User: The target is the ribonuclease P protein component from Candidatus Cloacimonadota: MIRWITSHREYVEFSKCRRSVKSKHFKALLLPDAQAPAVGITISKKVANAVGRNLLKRRMKAWLRASAAFLPNQLKMNIIARTGAADLNWQQLSDELEGLVKCIKQQEL

The starting design is an 80-residue minibinder: STIREEMDITMDQIENLIAMMDQFQDDLQEVEEDTGDQSEEGRRRREEKRQEIEEALRIFAEEKQELINEYNRLRALANQ

Structure prediction before any mutation:
């Protein structure tokens, strides 16, 4: 079960976040104190036009929802898409997000 | 070494703020274009959401300026 970060006030908590994990096309900002997997998504205008950003966001949500049992459960994450992310096909996006989450979980230990 | 590391962290935080502000501008446009619930209650909810987003954008703008000032301070120290 994922708690989606939907309140803009909660996104403000990430404003000066210093803890992150990066991949080529994504960066996860990490904050403590989540009881269940809590996830936000941020897509900058430099990544794609509005249609592309909406498509990318839907694909990221689909992967995260399908991978909920894999997600860390004592962190909340804001996953920021970086330049090039909207050009990934599904397999590339899936592999990269899986690698990102694996890296986050290894740092937790 | 540590000044350069702090400059990198500060720049990264600025980039994160810019990305979040971009996303919030999309959210604001979506609220402004929403025609799904045209009742008085629906209009009130959209106005409340609009105000929430605008307040968050003001907070981000202030924090971004603070980070820019810190970056410039660190750059000056690095040049000594």
């Amino acid at each position: 079960m994922i708690r989606w970060i939907t309140s803009h006030r909660e996104y403000v908590e990430f404003s000066k976040c210093r803890r992150s994990v990066k991949s080529k096309h994504f960066k996860a900002l990490l904050l403590p104190d989540a009881q269940a997997p809590a996830v936000g998504i941020t897509i900058s205008k430099k990544v794609a036009n509005a249609v592309g950003r909406n498509l990318l966001k839907r694909r990221m949500k689909a992967w995260l929802r399908a991978s909920a049992a894999f997600l860390p459960n004592q962190l909340k994450m804001n996953i920021i898409a970086r330049t090039g992310a909207a050009d990934l096909n599904w397999q590339q996006l899936s592999d990269e997000l899986e690698g990102l989450v694996k890296c986050i979980k290894q740092q937790e230990l | 070494s540590t000044i350069r590391e702090e400059m990198d962290i500060t720049m990264d935080q600025i980039e994160n703020l810019i990305a979040m502000m971009d996303q919030f501008q999309d959210d604001l446009q979506e609220v402004e274009e929403d025609t799904g619930d045209q009742s008085e209650e629906g209009r009130r909810r959209r106005e409340e959401k609009r105000q929430e987003i605008e307040e968050a954008l003001r907070i981000f703008a202030e924090e971004k300026q603070e980070l820019i000032n810190e970056y410039n301070r660190l750059r000056a120290l690095a040049n000594q």

How does it sit?

Advisor: Binder helix 1 runs from the target's Arg18, past Lys27 and Leu29, to Lys45 and Arg53, offering acidic groups to several of these basic residues. Helix 2 lies against the target's His8, Val12, Ser15 and Lys16. All structures and binding outcomes here are computational estimates, and none has been measured. Each variant is compared with the template, the best design so far.

User: Say whether proline in place of Ile9, with lysine in place of Asn16, raises binding.

Advisor: It doesn't; predicted binding falls. Pro9 largely loses Ile9's contact with the target's Arg18. Lys16 trades a hydrogen bond to the target's Lys27 for bonds to the backbone of Phe14, Ser15 and Cys17. Added positive charge near a basic surface could be responsible, as could proline straining the helix.

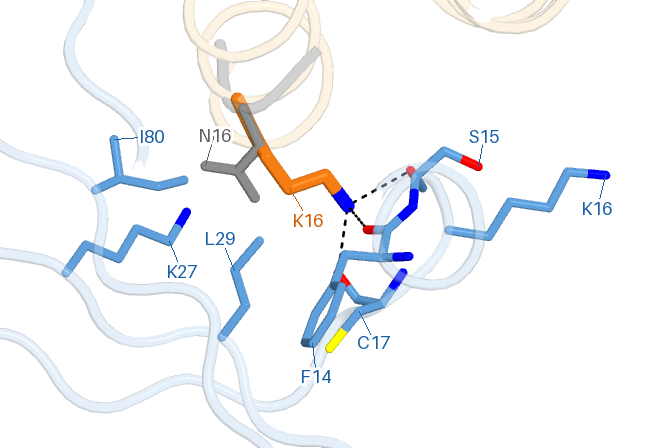
Lysine (orange) in place of Asn16 (gray), with the target's residues in blue, including Phe14, Ser15, Cys17 and Lys27. Dashes in these pictures mark polar contacts in a single prediction; the text counts only contacts that most of the models share.

User: Gain, loss or no change from leucine in place of Ala56 and histidine in place of Phe60?

Advisor: A large predicted loss. Leu56 reaches the target's His8, Arg9 and Val12, where alanine hardly made contact. His60 keeps the target's Val12 but loses Ser15. Leucine may crowd the site, or the more polar ring may suit Val12 poorly.

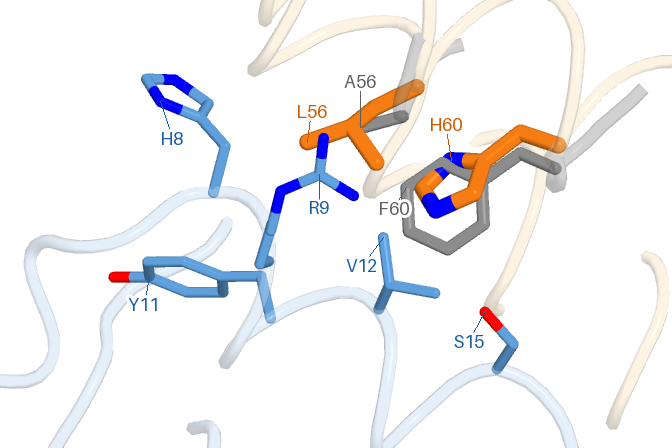
Leucine and histidine in place of Ala56 and Phe60, near the target's His8, Arg9, Val12 and Ser15.

User: Is glutamate in place of Met20, with lysine in place of Glu52, a gain-of-affinity change?

Advisor: No, computed affinity drops sharply. Glu20 hydrogen-bonds to the target's Asn78 but gives up methionine's contact with Phe14. Lys52 loses glutamate's hold on the target's His8. Putting charge in a hydrophobic patch and reversing a charge near the target's Arg9 are both plausible costs.

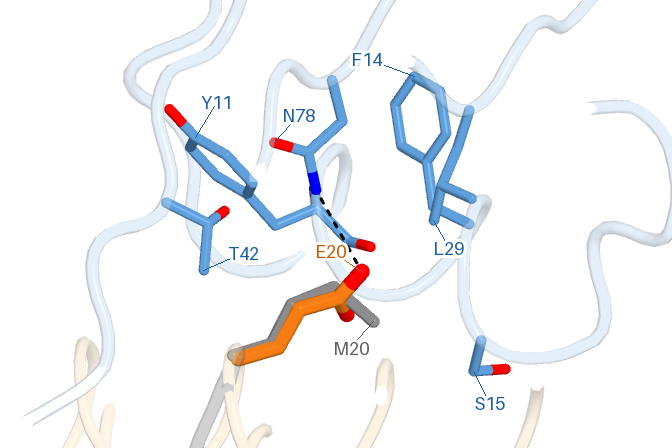
Glutamate in place of Met20, near the target's Phe14, Thr42 and Asn78.

User: In your view, are prolines in place of Glu66 and Leu67 a gain or a loss?

Advisor: Seemingly neither; the prediction is a wash. Glu66's salt bridge to the target's Lys16 disappears, as does Leu67's faint contact with Ser15. Those contacts appear dispensable. The template is still the starting design.

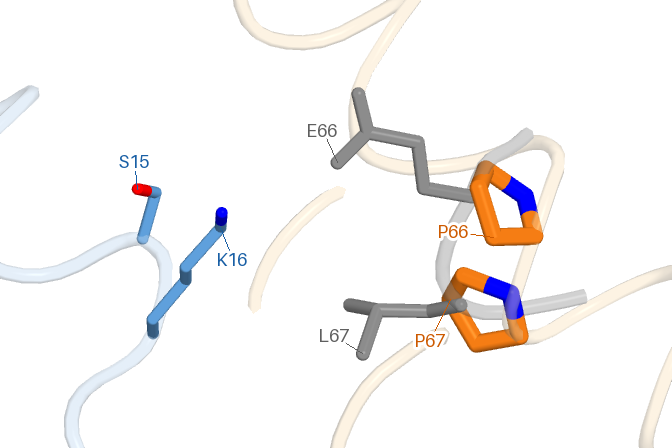
Prolines in place of Glu66 and Leu67, with the target's Ser15 and Lys16.

User: Does tyrosine in place of Asp12, with valine in place of Ile53, lose or gain affinity?

Advisor: It loses predicted affinity. Tyr12 spreads over the target's Ser20, Lys22, Lys27 and Leu29, but forfeits aspartate's salt bridges to the lysines. Val53 still meets the target's His8. A bulky ring may suit the lysines poorly, though the shorter valine could also contribute.

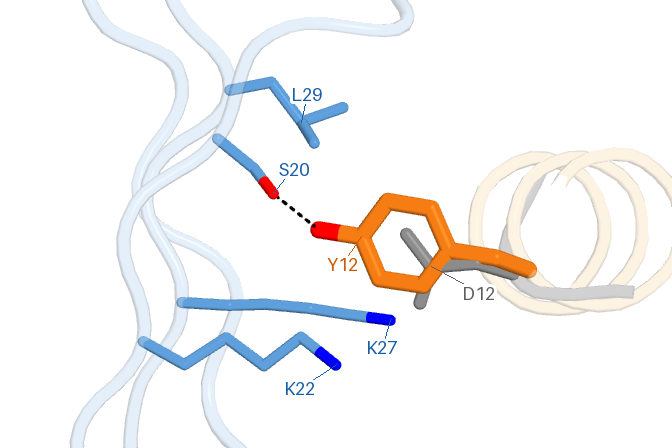
Tyrosine in place of Asp12, beside the target's Ser20, Lys22, Lys27 and Leu29.

User: Would serine in place of Ala19 and phenylalanine in place of Leu67 be a step backward?

Advisor: No, a predicted step forward, and this becomes the template. Ser19, like alanine, only grazes the target's Thr42, Ser44 and Ile80. Phe67 rests against the target's Lys16, whereas leucine just brushed Ser15. Aromatic rings can pair well with lysine side chains, although neither replacement is tested alone.

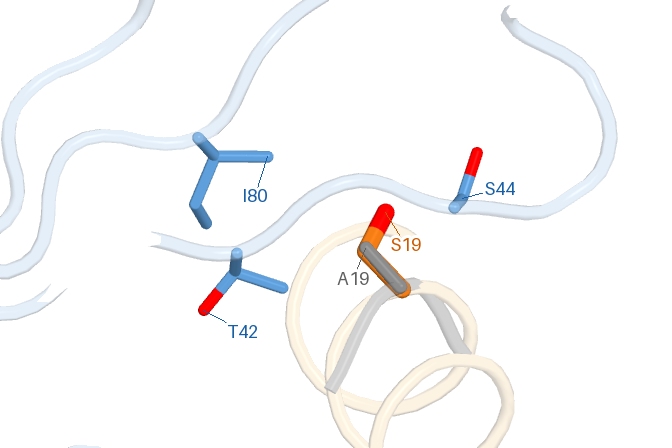
Serine in place of Ala19, near the target's Thr42, Ser44 and Ile80.

User: Say whether proline in place of Asn16, with isoleucine in place of Glu63, raises binding.

Advisor: It doesn't; modelled binding is flat. Pro16 stays against the target's Lys27 and Leu29 without asparagine's hydrogen bond. Ile63 keeps contact with the target's Lys16 but cannot hydrogen-bond to Ser15. Neither bond looks essential, unless opposing effects cancel.

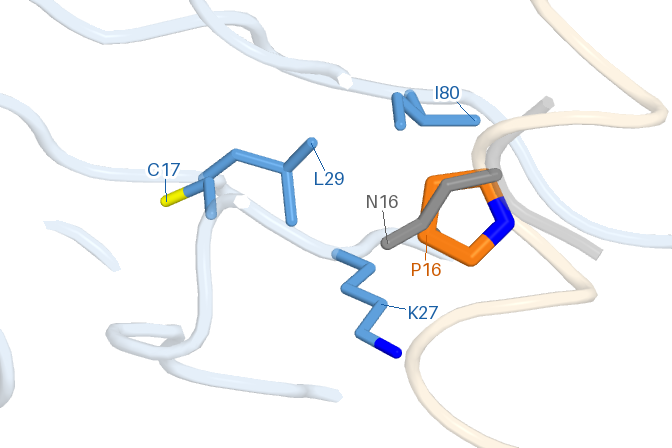
Proline in place of Asn16, near the target's Lys27, Leu29 and Ile80.

User: Gain, loss or no change from leucine in place of Asp12 and isoleucine in place of Glu66?

Advisor: A predicted loss. Leu12 gives up the salt bridge to the target's Lys22 and scarcely reaches either it or Lys27. Ile66 loses an already faint contact with the target's Lys16. Since proline was tolerated at 66, the hydrophobic residue facing the lysines is the likelier cause.

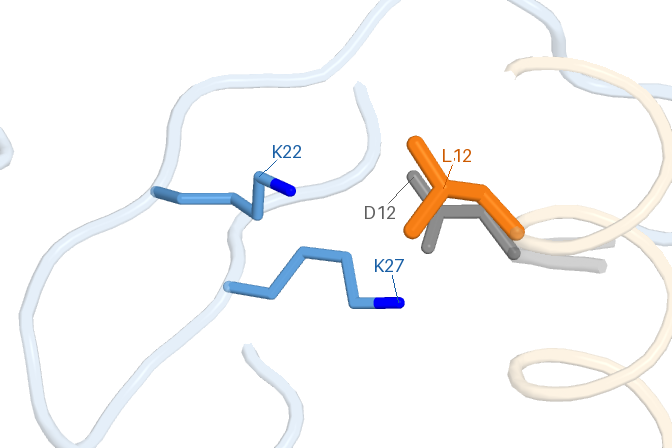
Leucine in place of Asp12, with the target's Lys22 and Lys27.

User: Is alanine in place of Glu62, with valine in place of Glu63, a gain-of-affinity change?

Advisor: Yes, predicted affinity improves, and both replacements join the template. Position 62 has no lasting target contact either way. Val63 nestles against the target's Ser15 and Lys16, giving up glutamate's hydrogen bond to Ser15. A compact nonpolar group may fit well here, but isoleucine brought no gain in its own pairing, and Ala62 may help by favoring the helix.

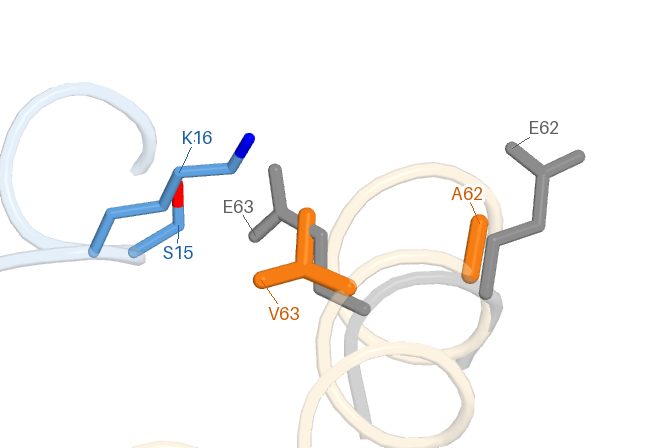
Alanine and valine in place of Glu62 and Glu63, with the target's Ser15 and Lys16.

User: How do you judge valine in place of Ser19, with glycine in place of Ala56: gain or loss?

Advisor: Seemingly a gain in the predictions, making this the new template. Val19 settles against the target's Ile80, which serine only grazed. Gly56 itself makes little contact, but the binder's Phe24 now reaches the target's Val12, Met20 reaches Leu29, and Glu52 forms a salt bridge with Arg9. Better hydrophobic contact at 19 and more room at 56 could both help, the latter consistent with the loss when leucine was there.

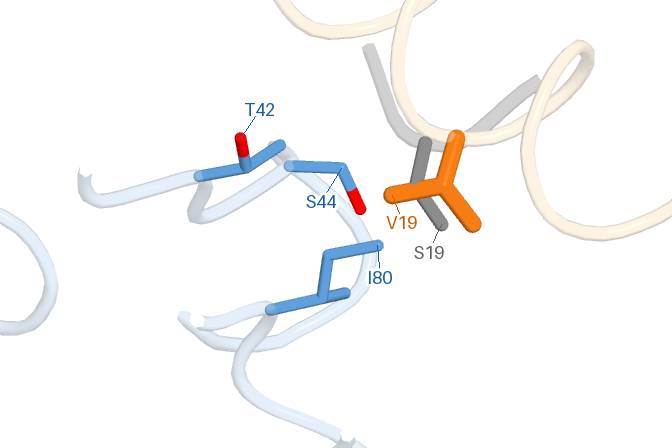
Valine in place of Ser19, near the target's Thr42, Ser44 and Ile80.

User: Does valine in place of Phe24, with tyrosine in place of Asp26, lose or gain affinity?

Advisor: It loses computed affinity. Phe24 spans the target's His8, Tyr11 and Val12, while valine reaches only His8. Tyr26 lies against the target's Ala50 and Arg53, abandoning aspartate's salt bridge and backbone hydrogen bond to Lys45. Reduced hydrophobic coverage and lost charge pairing are both possible causes.

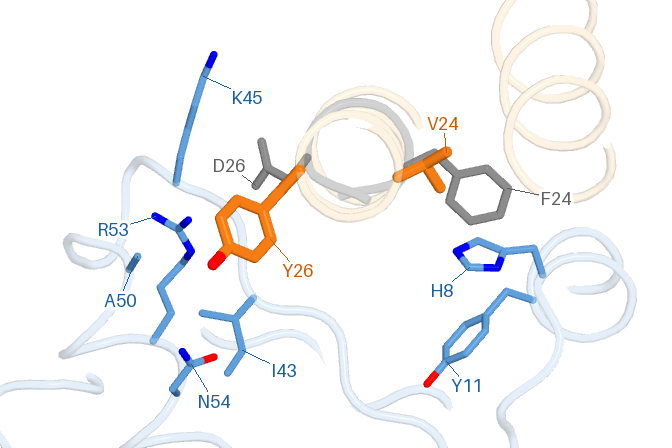
Valine and tyrosine in place of Phe24 and Asp26, near the target's His8, Tyr11, Lys45 and Arg53.

User: Would isoleucine in place of Asn16 and serine in place of Ile53 be a step backward?

Advisor: Yes, predicted binding worsens greatly. Ile16 touches the target's Lys27, Leu29 and Ile80 but loses the hydrogen bond to Lys27. Ser53 hydrogen-bonds to the target's His8, replacing isoleucine's nonpolar contact. The proline variant managed without the Lys27 bond, so a poor fit at 16 or lost bulk at 53 seems more likely. The binder's Ile9, Asp12 and Gln13 also lose contacts.

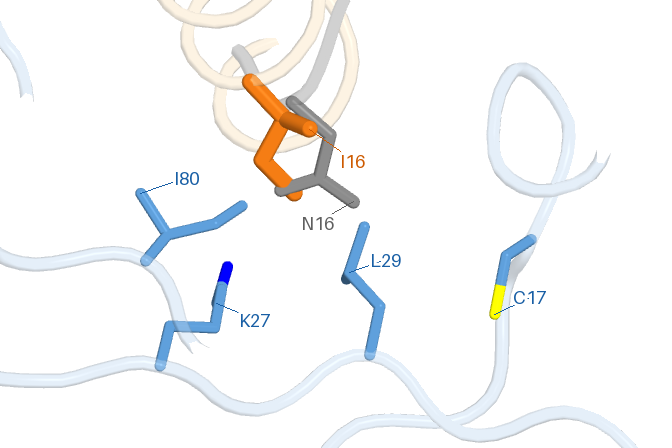
Isoleucine in place of Asn16, near the target's Lys27, Leu29 and Ile80.

User: Say whether tyrosine in place of Asp12, with histidine in place of Phe60, raises binding.

Advisor: It doesn't; predicted binding falls steeply. Tyr12 keeps a hydrogen bond to the target's Ser20 but loses the salt bridges to Lys22 and Lys27. His60 touches the target's Val12 and Ser15 just as phenylalanine does, so contacts alone reveal no cost there. Both variants containing His60 fare much worse, however, suggesting that the ring's hydrophobicity matters.

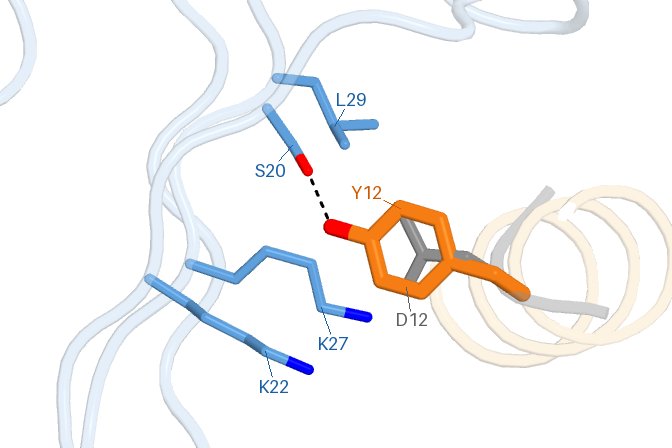
Tyrosine in place of Asp12, with the target's Ser20, Lys22 and Lys27.

User: Gain, loss or no change from serine in place of Asp12 and glutamate in place of Asp26?

Advisor: No real change is predicted. Ser12 exchanges the salt bridges for a hydrogen bond to the target's Lys27. Glu26 pairs with the target's Arg53 instead of Lys45. Position 12 therefore seems not to require a charge, and the trouble with tyrosine and leucine may be their bulk or hydrophobicity.

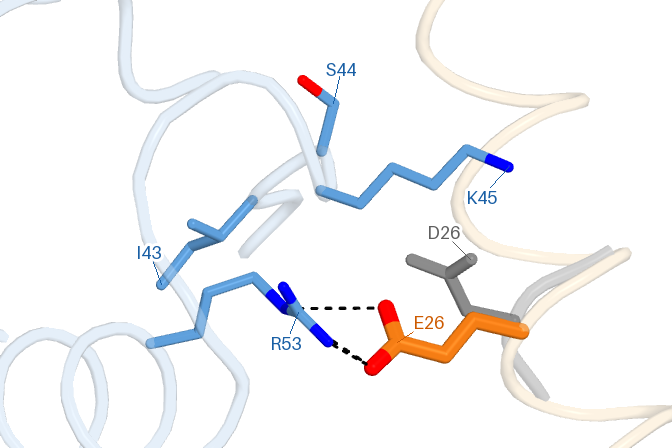
Glutamate in place of Asp26, near the target's Lys45 and Arg53.

User: Is valine in place of Ile9, with leucine in place of Glu15, a gain-of-affinity change?

Advisor: No, modelled affinity is essentially unchanged. Val9 preserves the contact with the target's Arg18, and Leu15 loses only glutamate's marginal contact with Lys27.

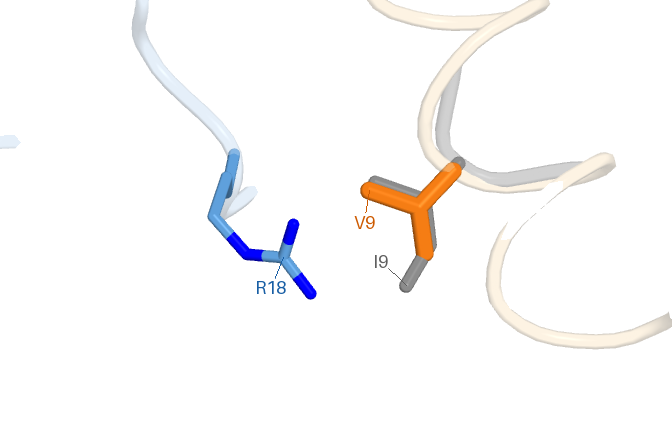
Valine in place of Ile9, beside the target's Arg18.

User: Is arginine in place of Glu6, with leucine in place of Ile9, a gain or a loss?

Advisor: Seemingly neither, by prediction. Arg6 loses the salt bridge to the target's Arg18, while Leu9 still leans on that residue. The bridge apparently adds little, and the template stands.

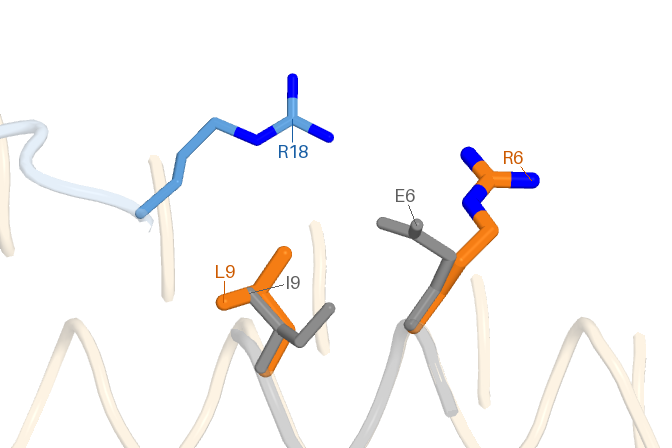
Arginine and leucine in place of Glu6 and Ile9, with the target's Arg18.

User: Which design is best overall?

Advisor: The one carrying Val19, Gly56, Ala62, Val63 and Phe67. It is predicted to bind far better than the start, with a confidently modelled interface.

Final sequence: STIREEMDITMDQIENLIVMMDQFQDDLQEVEEDTGDQSEEGRRRREEKRQEIEEGLRIFAAVKQEFINEYNRLRALANQ

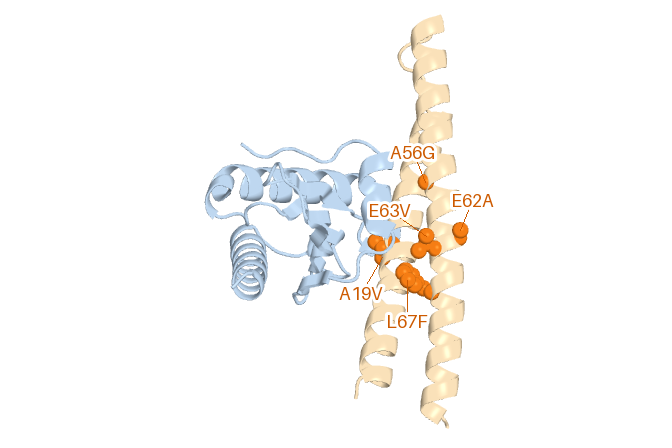
The final complex, with the target pale blue, the binder pale orange and side chains that differ from the start as orange spheres.

User: What does this target want from a binder?

Advisor: Replacements came in pairs, so individual roles are inferences. The predictions favor a hydrophobic center: binder Met20 against the target's Phe14 and Leu29, Val19 against Ile80, and Phe24, Ile53 and Phe60 covering His8, Tyr11, Val12 and Ser15. They favor a tiny residue at binder position 56, with Val63 and Phe67 against the target's Lys16.

Around that center, they favor a small polar or acidic residue at binder position 12, facing the target's Lys22 and Lys27, and acids at 26, for Lys45 or Arg53, and 52, for Arg9. Isoleucine, valine or leucine serves at binder position 9, and the salt bridges from 6 and 66 appear optional.

The predictions count against bulky hydrophobic residues at binder positions 12, 26 and 56, charge at 20, lysine at 16 or 52, isoleucine at 16, proline at 9, histidine at 60, and smaller side chains at 24 or 53.